Substitutions in a minibinder against a ferric uptake regulator family protein

The target was a ferric uptake regulator family protein from Mucilaginibacter conchicola, possibly a single domain of it, with this sequence: MPFTRPGSDKKNDSMPNDINKLYKTPDNQAELQILAMLKKSEKGLDAEAIYFQLRETGLRISISSVYSKLKKLVGTNMVSKTSSEGRFVYVINS

The binder was a 63-residue minibinder that began as: DEVAIIKAEIKFLMRLIQSDDGIDREERKQIKRIIKRLLKELAAEAGGAGDEEEIEEFLDFLL

Co-folded model of the target and the binder:
């Protein structure tokens, strides 16, 4: 019977391949996760906390990508780099 | 190759600190902590805790 929802992954997700085993990060998901973490943090997070917390969720991302995404978020005014309690942290602007 | 990835990340952070372009003392401390954690991961991936202390001494000499 029926017809279960097909949207099977035989086309999008199967971008196969061995390159995915190497070092794959979905750009949109990393930015969204960074924003979500910053929304939960009222005092902000520094790059170290962001990087290692992303790794704990299983997202594989390089530290240079984390800095690049933070620089982009600051440049678009979605995040601010500020000093809090004697250290620099990133804080969401909304 | 995890070793190569970890080395590239350490190299990036060391160049960021050495450029000294507007990084203040607290952010420099944060980056040094990240480098030390990555060096420990590199030693574990490359095969031995025996190198970890030598790497930390070398890193303290450089930074």
């Amino acid at each position: 019977m029926p017809f279960t929802r097909p949207g099977s992954d035989k086309k999008n997700d199967s971008m196969p391949n061995d390159i995915n085993k190497l070092y794959k990060t979905p750009d949109n998901q990393a930015e969204l996760q960074i924003l979500a973490m910053l929304k939960k943090s009222e005092k902000g997070l520094d790059a170290e906390a962001i990087y290692f917390q992303l790794r704990e969720t299983g997202l594989r991302i390089s530290i240079s990508s984390v800095y690049s995404k933070l620089k982009k978020l600051v440049g678009t005014n979605m995040v601010s780099k500020t000093s809090s309690e004697g250290r620099f942290v990133y804080v969401i602007n909304s | 190759d995890e070793v190569a990835i970890i080395k590239a990340e350490i190299k990036f952070l060391m160049r960021l600190i050495q450029s000294d372009d507007g990084i203040d003392r607290e952010e420099r401390k944060q980056i040094k902590r990240i480098i030390k954690r990555l060096l420990k991961e590199l030693a574990a991936e490359a095969g031995g805790a025996g190198d970890e202390e030598e790497i930390e001494e070398f890193l303290d000499f450089l930074l």

The site of interest on the target had a helical portion carrying E48, Y51, F52, R55, I63, S64 and Y67, with R60, I61 and S62 in a connecting loop. Strands contributed K81, S83, R87, F88 and Y90, and another loop supplied G86. All structures were computer models, and their effects on binding were predicted, not measured. Each round made one or more substitutions in the running best, initially the starting design, which could not be placed on the target with confidence.

Round 1 combined D1S, at the binder's N terminus, with R37L and E41D in its second helix. Without a dependable pose, none of the old residues could be assigned a partner. The predicted effect was negative. The variant had lost two charges and shortened an acidic side chain, but its placement was uncertain too, so no contact explained the result.

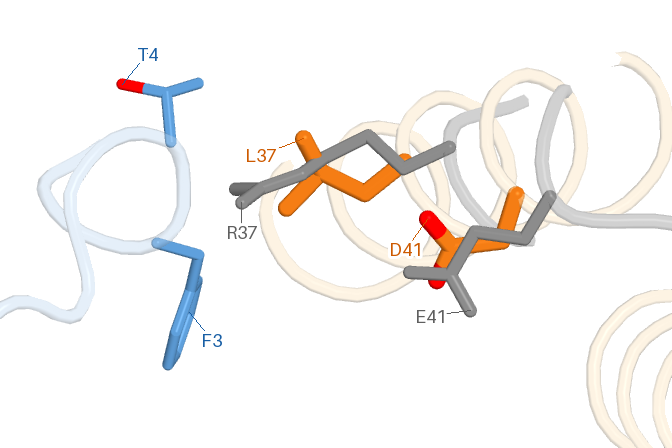
R37L and E41D near target F3 and T4, with the old binder laid onto the new pose; old side chains are gray, new ones orange and target residues blue. Only one of the repeated predictions is pictured each time, with dashes for its possible hydrogen bonds; some don't hold up in repeat predictions, and the text doesn't count them.

Round 2 made L38N in the second helix, where the leucine had no established partner. This was computed to be unfavorable, and the pose stayed unresolved. Asparagine is polar and a poorer helix former than leucine, so the cost may have fallen on the binder's own fold.

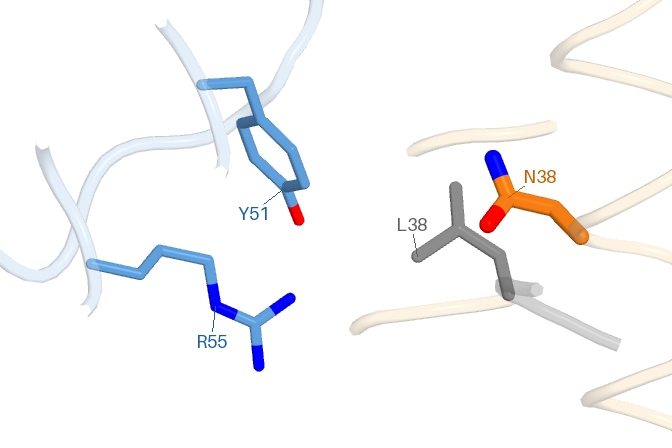
L38N, with target Y51 and R55.

In round 3, E41S exchanged a second-helix glutamate of unknown contacts for a small, neutral residue. Predicted binding was reduced, with no reliable interface to show why.

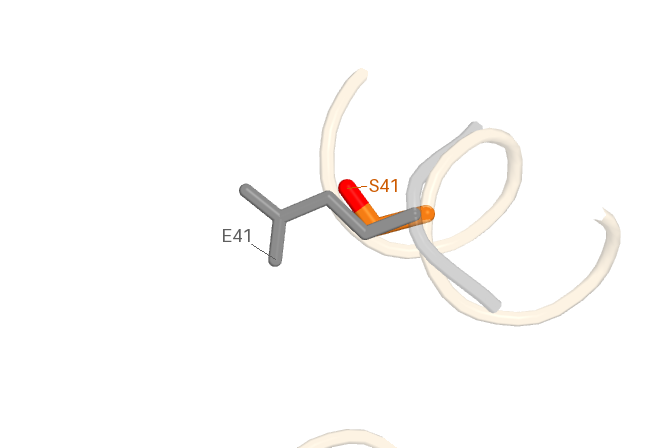
E41S, with the old binder overlaid on the new pose and no target residue close enough to draw.

Round 4 paired D24P, in the loop between the first two helices, with I34V in the second; neither old residue had defined contacts. The pair was predicted to be deleterious and left the placement in doubt. Proline restricts the backbone and valine offers less hydrophobic surface, and either might have mattered.

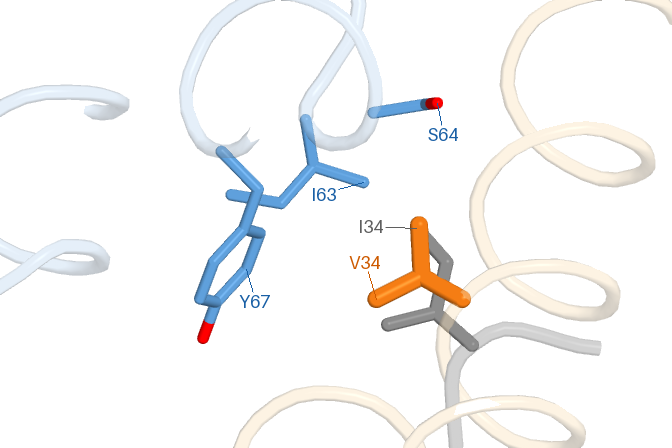
I34V beside target I63, S64 and Y67, with the old binder superposed on the new pose.

Round 5 changed three residues with no assignable partners, through F12D in the first helix, D24S in the loop and R37F in the second helix. Predicted binding was reduced. Taking an aromatic ring off one helix and adding one to the other did not settle the pose.

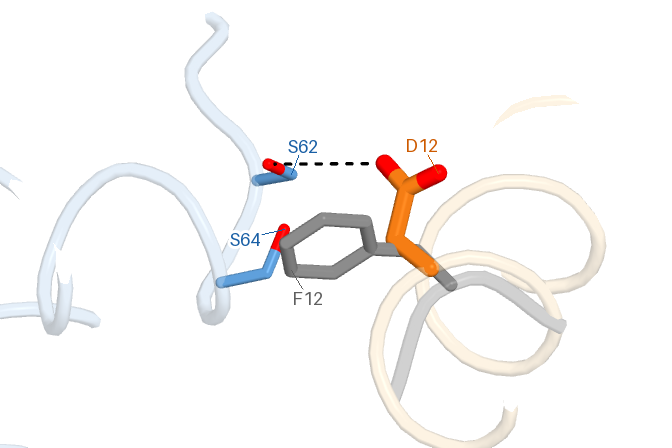
F12D near target S62 and S64, with the old binder laid onto the new pose.

In round 6, three glutamates of undetermined contacts were replaced: E9M in the first helix, and E26F and E27Y early in the second. The set was predicted to be harmful. Despite the extra hydrophobic surface, no convincing binding mode emerged.

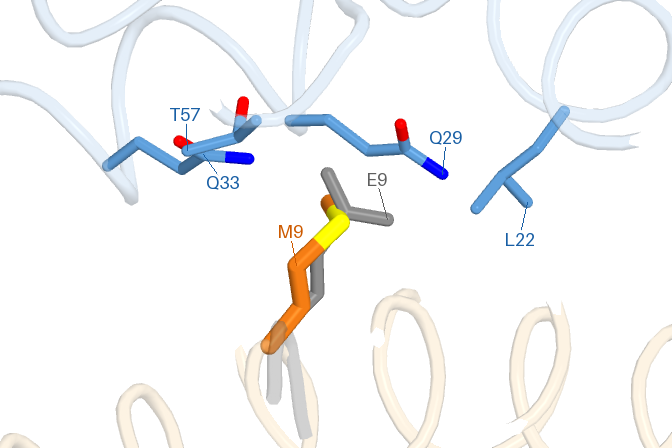
E9M with target L22, Q29, Q33 and T57, the old binder overlaid on the new pose.

Round 7 gave the same glutamates different replacements, E9V, E26Q and E27S. The predicted effect was again negative. Both sets removed three negative charges, which hinted that at least one was useful, although the uncertain poses could not say which.

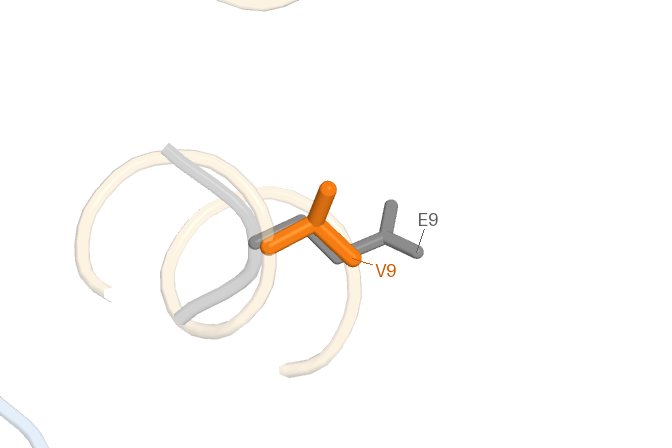
E9V, with the old binder superposed on the new pose and no target residue within drawing distance.

Round 8 made L13D, putting a carboxylate in place of a first-helix leucine with no known partner. It was predicted to be roughly neutral. The binder still lacked a credible position, and the substitution was not kept.

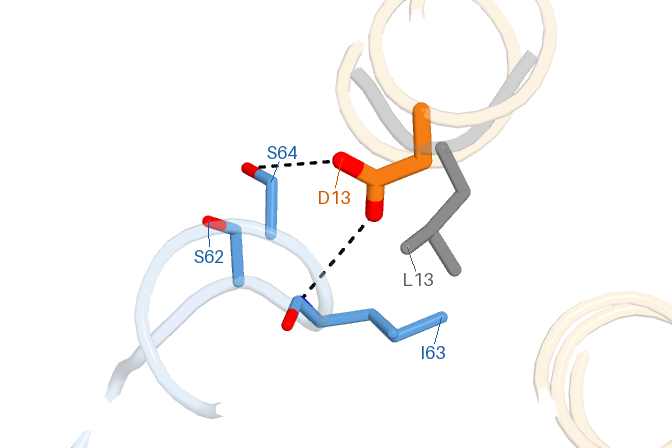
L13D beside target S62, I63 and S64, with the old binder laid onto the new pose.

Round 9 changed the binder's E9 alone, its contacts still undefined, with E9W. The substitution was computed to be unfavorable. With the pose unsettled, the lost charge and the bulky indole were both possible causes.

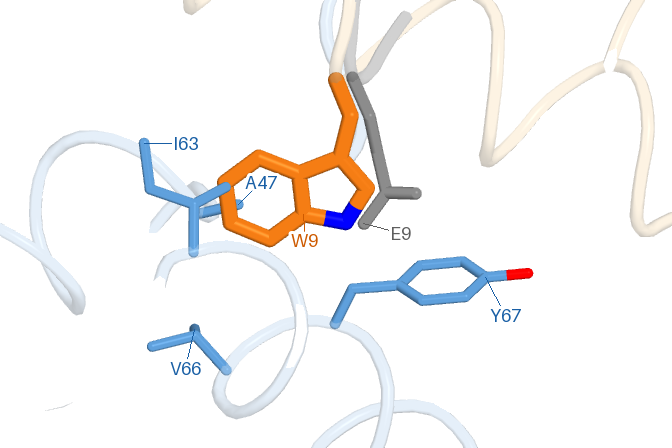
E9W among target A47, I63, V66 and Y67, with the old binder overlaid on the new pose.

In round 10, E9K reversed the charge of one unplaced glutamate while E41D shortened another. Predicted binding was reduced, and the model was too uncertain to apportion the loss.

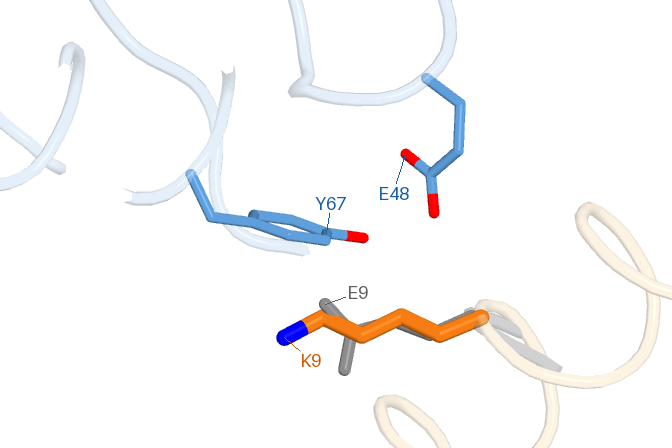
E9K near target E48 and Y67, with the old binder superposed on the new pose.

Round 11 combined E9D with L38Y, again at positions without established contacts. Together they were predicted to be deleterious, and no dependable pose appeared. Aspartate preserved the charge with less reach, but its effect could not be separated from that of the tyrosine.

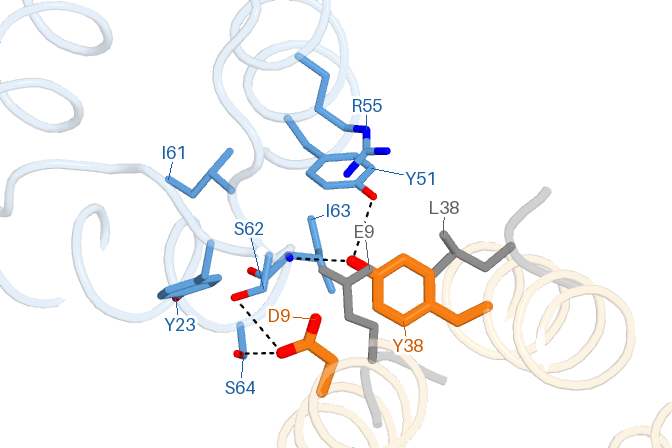
E9D and L38Y, with target Y23, Y51, R55 and I61 through S64.

Round 12 made Q30T in the second helix of the starting design, where the glutamine had no identifiable partner. The predicted effect was strongly positive, and the variant became the running best. The binder now had a defined pose, with T30 resting against target E48. A shorter, branched side chain may have let the helix sit closer to the target, though this one contact hardly explained so large a change.

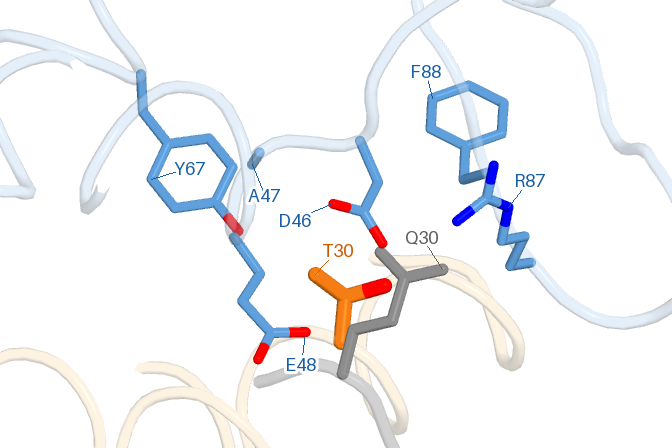
Q30T, with target D46, A47, E48, Y67, R87 and F88.

Round 13 made E9K on that background. The binder's E9 had hydrogen-bonded to target Y51 and to the backbone of I63, while lying against S62 and I63. Predicted binding was sharply reduced, and the binder could no longer be placed reliably. Lysine cannot accept hydrogen bonds as a carboxylate does, and its charge probably suited the neighborhood of target R55 and R60 poorly.

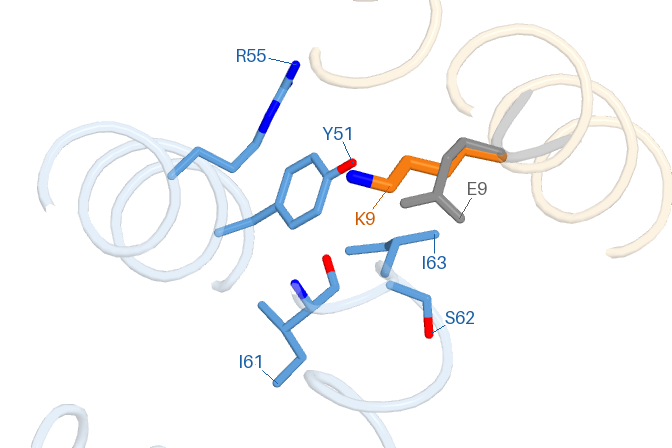
E9K with target Y51, R55, I61, S62 and I63, the variant laid onto the earlier design's pose.

Round 14 combined E9Q, at the same hydrogen-bonding glutamate, with R37F. In the running best, R37 formed a salt bridge with target E48 and leaned on F52. The pair was computed to be highly unfavorable, and the defined pose disappeared. Glutamine kept the length of glutamate without its charge, and phenylalanine could not pair with an acid, so either loss may have been responsible. Still, every variant that replaced E9 had fared worse, consistent with a need for glutamate there.

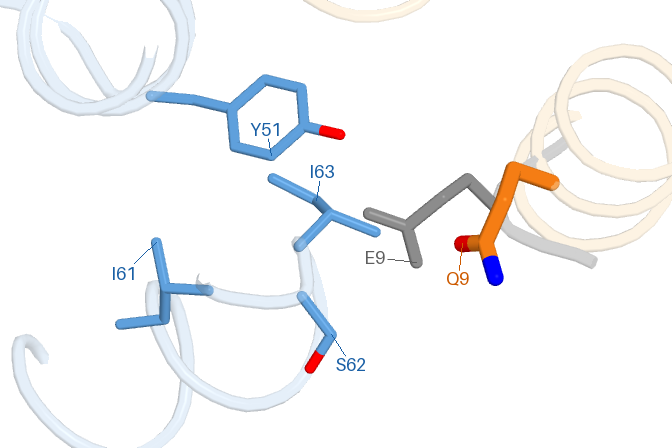
E9Q with target Y51, I61, S62 and I63, the variant laid onto the earlier design's pose.

Round 15 brought L13D and E26R into the Q30T design. The binder's L13 had packed against target I63, and its E26 against G86 and R87. The combination was predicted to be beneficial, and both substitutions were carried forward. D13 hydrogen-bonded to the side chain and backbone of target S64, while R26 hydrogen-bonded to S83 and lay against G86 and F88. Elsewhere, binder E9 gained a salt bridge to target R60 and lost its bond to the I63 backbone. Binder F12 shifted from target I63 to S62, binder L16 reached S64, and binder E27 lost a hydrogen bond to Y67.

Aspartate is well suited to the exposed backbone amides near the start of a helix, which may explain its fit at target S64. Arginine probably supplied reach toward the strands and a broad surface for the F88 ring. Neither could take sole credit, since L13D had been tried alone only in a design without a settled pose.

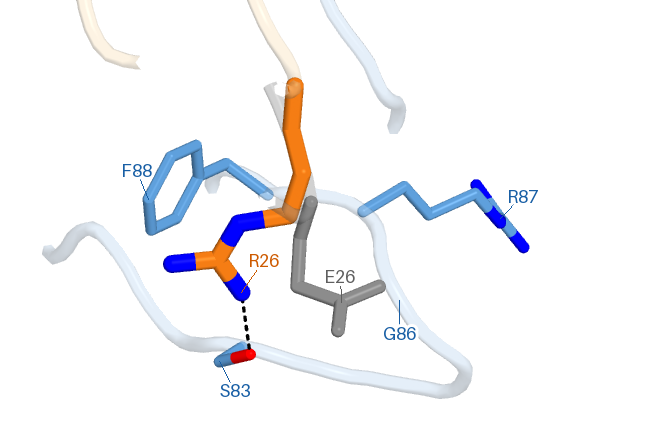
E26R, with target S83, G86, R87 and F88.

Round 16 made R26Y, E27L and E41N along the second helix. R26 had held its contacts with target S83, G86 and F88; E27 had paired with target K81 and packed against Y67 and F88; and E41 had formed a salt bridge with target R55. The predicted effect was negative, so the running best stood. Y26 still lay against G86 and F88 but lacked the hydrogen bond, L27 retained only Y67, and N41 merely grazed target F52.

The first helix also rearranged its contacts. D13 added a bond to the target's I63 backbone, and both D13 and I17 packed against target S64, but E2 lost its salt bridge to target R60, and E9 lost target Y51 and S62. Packing apparently did not make up for the missing polar interactions, although the three substitutions could not be judged separately.

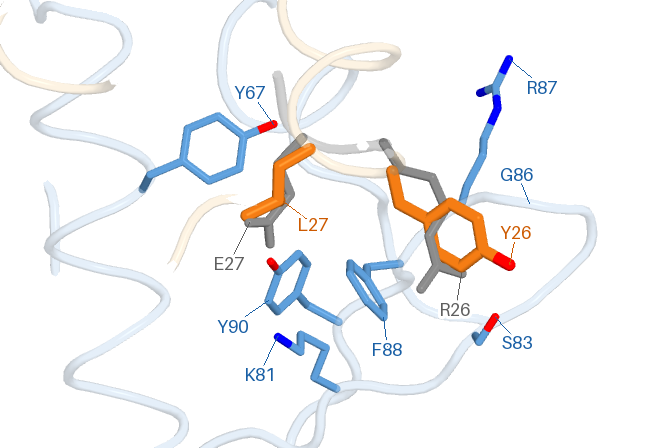
R26Y and E27L, with target Y67, K81, S83, G86, R87, F88 and Y90.

Round 17 combined F12N in the first helix with G22S and I23L in the loop. F12 had rested on target S62 and S64, whereas neither loop residue touched the target consistently. Predicted binding was improved, and all three were kept. N12 only brushed the two serines, and the loop residues still made no lasting contact. However, binder E9 gained a salt bridge with target R55, and D13 packed against target I63. Removing a bulky ring from a polar patch may have let the helix settle, but a change in the loop's conformation could have done so too.

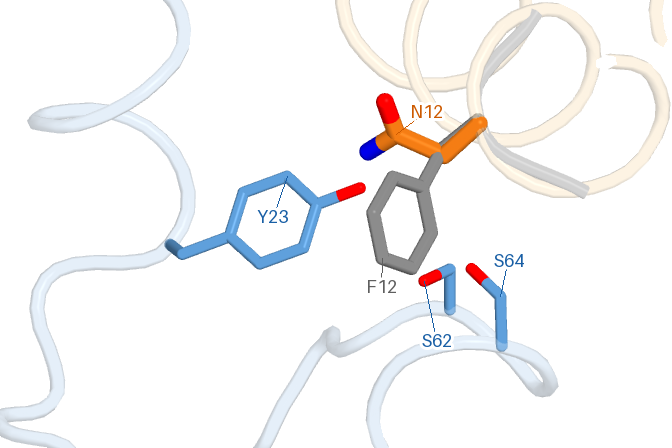
F12N near target Y23, S62 and S64, with the old binder overlaid on the new pose.

That design was the best overall, carrying F12N, L13D, G22S, I23L, E26R and Q30T. Its predicted binding was greatly improved over the start, and its interface was modelled with confidence. Its sequence was: DEVAIIKAEIKNDMRLIQSDDSLDRRERKTIKRIIKRLLKELAAEAGGAGDEEEIEEFLDFLL

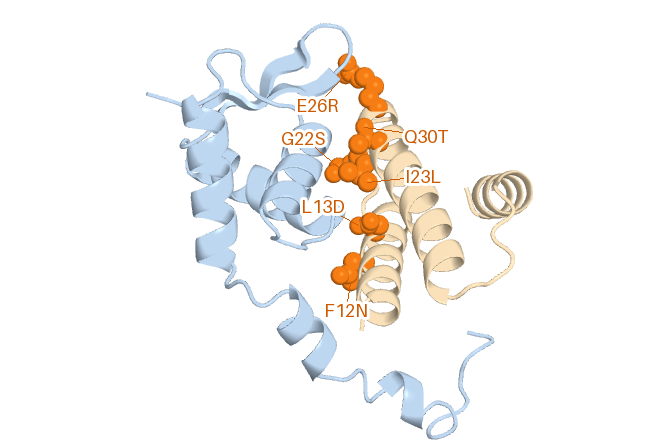
The whole final complex, with the target pale blue, the binder pale orange and side chains that differ from the start as orange spheres.

For this target, the predictions favored an acidic face on the binder's first helix. Glutamate at position 9 engaged target Y51, R55 and R60, glutamate at 2 also paired with R60, and aspartate at 13 hydrogen-bonded to S64, with leucine at 16 packed alongside. Position 12 did not need an aromatic ring. On the second helix, threonine at 30 gave the one large predicted gain traceable to a single substitution, although it was not among the final design's main contacts.

Hydrophobic packing came from binder I31, against target I63 and Y67, and binder I34, against E48, Y51, F52 and I63. Around them the models favored long, charged side chains: arginine at 26 for target S83 and F88, glutamate at 27 for K81, arginines at 33 and 37 for E48 and F52 respectively, and glutamate at 41 for R55. Several of these were never varied alone, or at all, so their support was mainly structural. The predictions argued against trading these charged contacts for neutral ones as a group, and most clearly against replacing the glutamate at position 9, especially with a positive charge.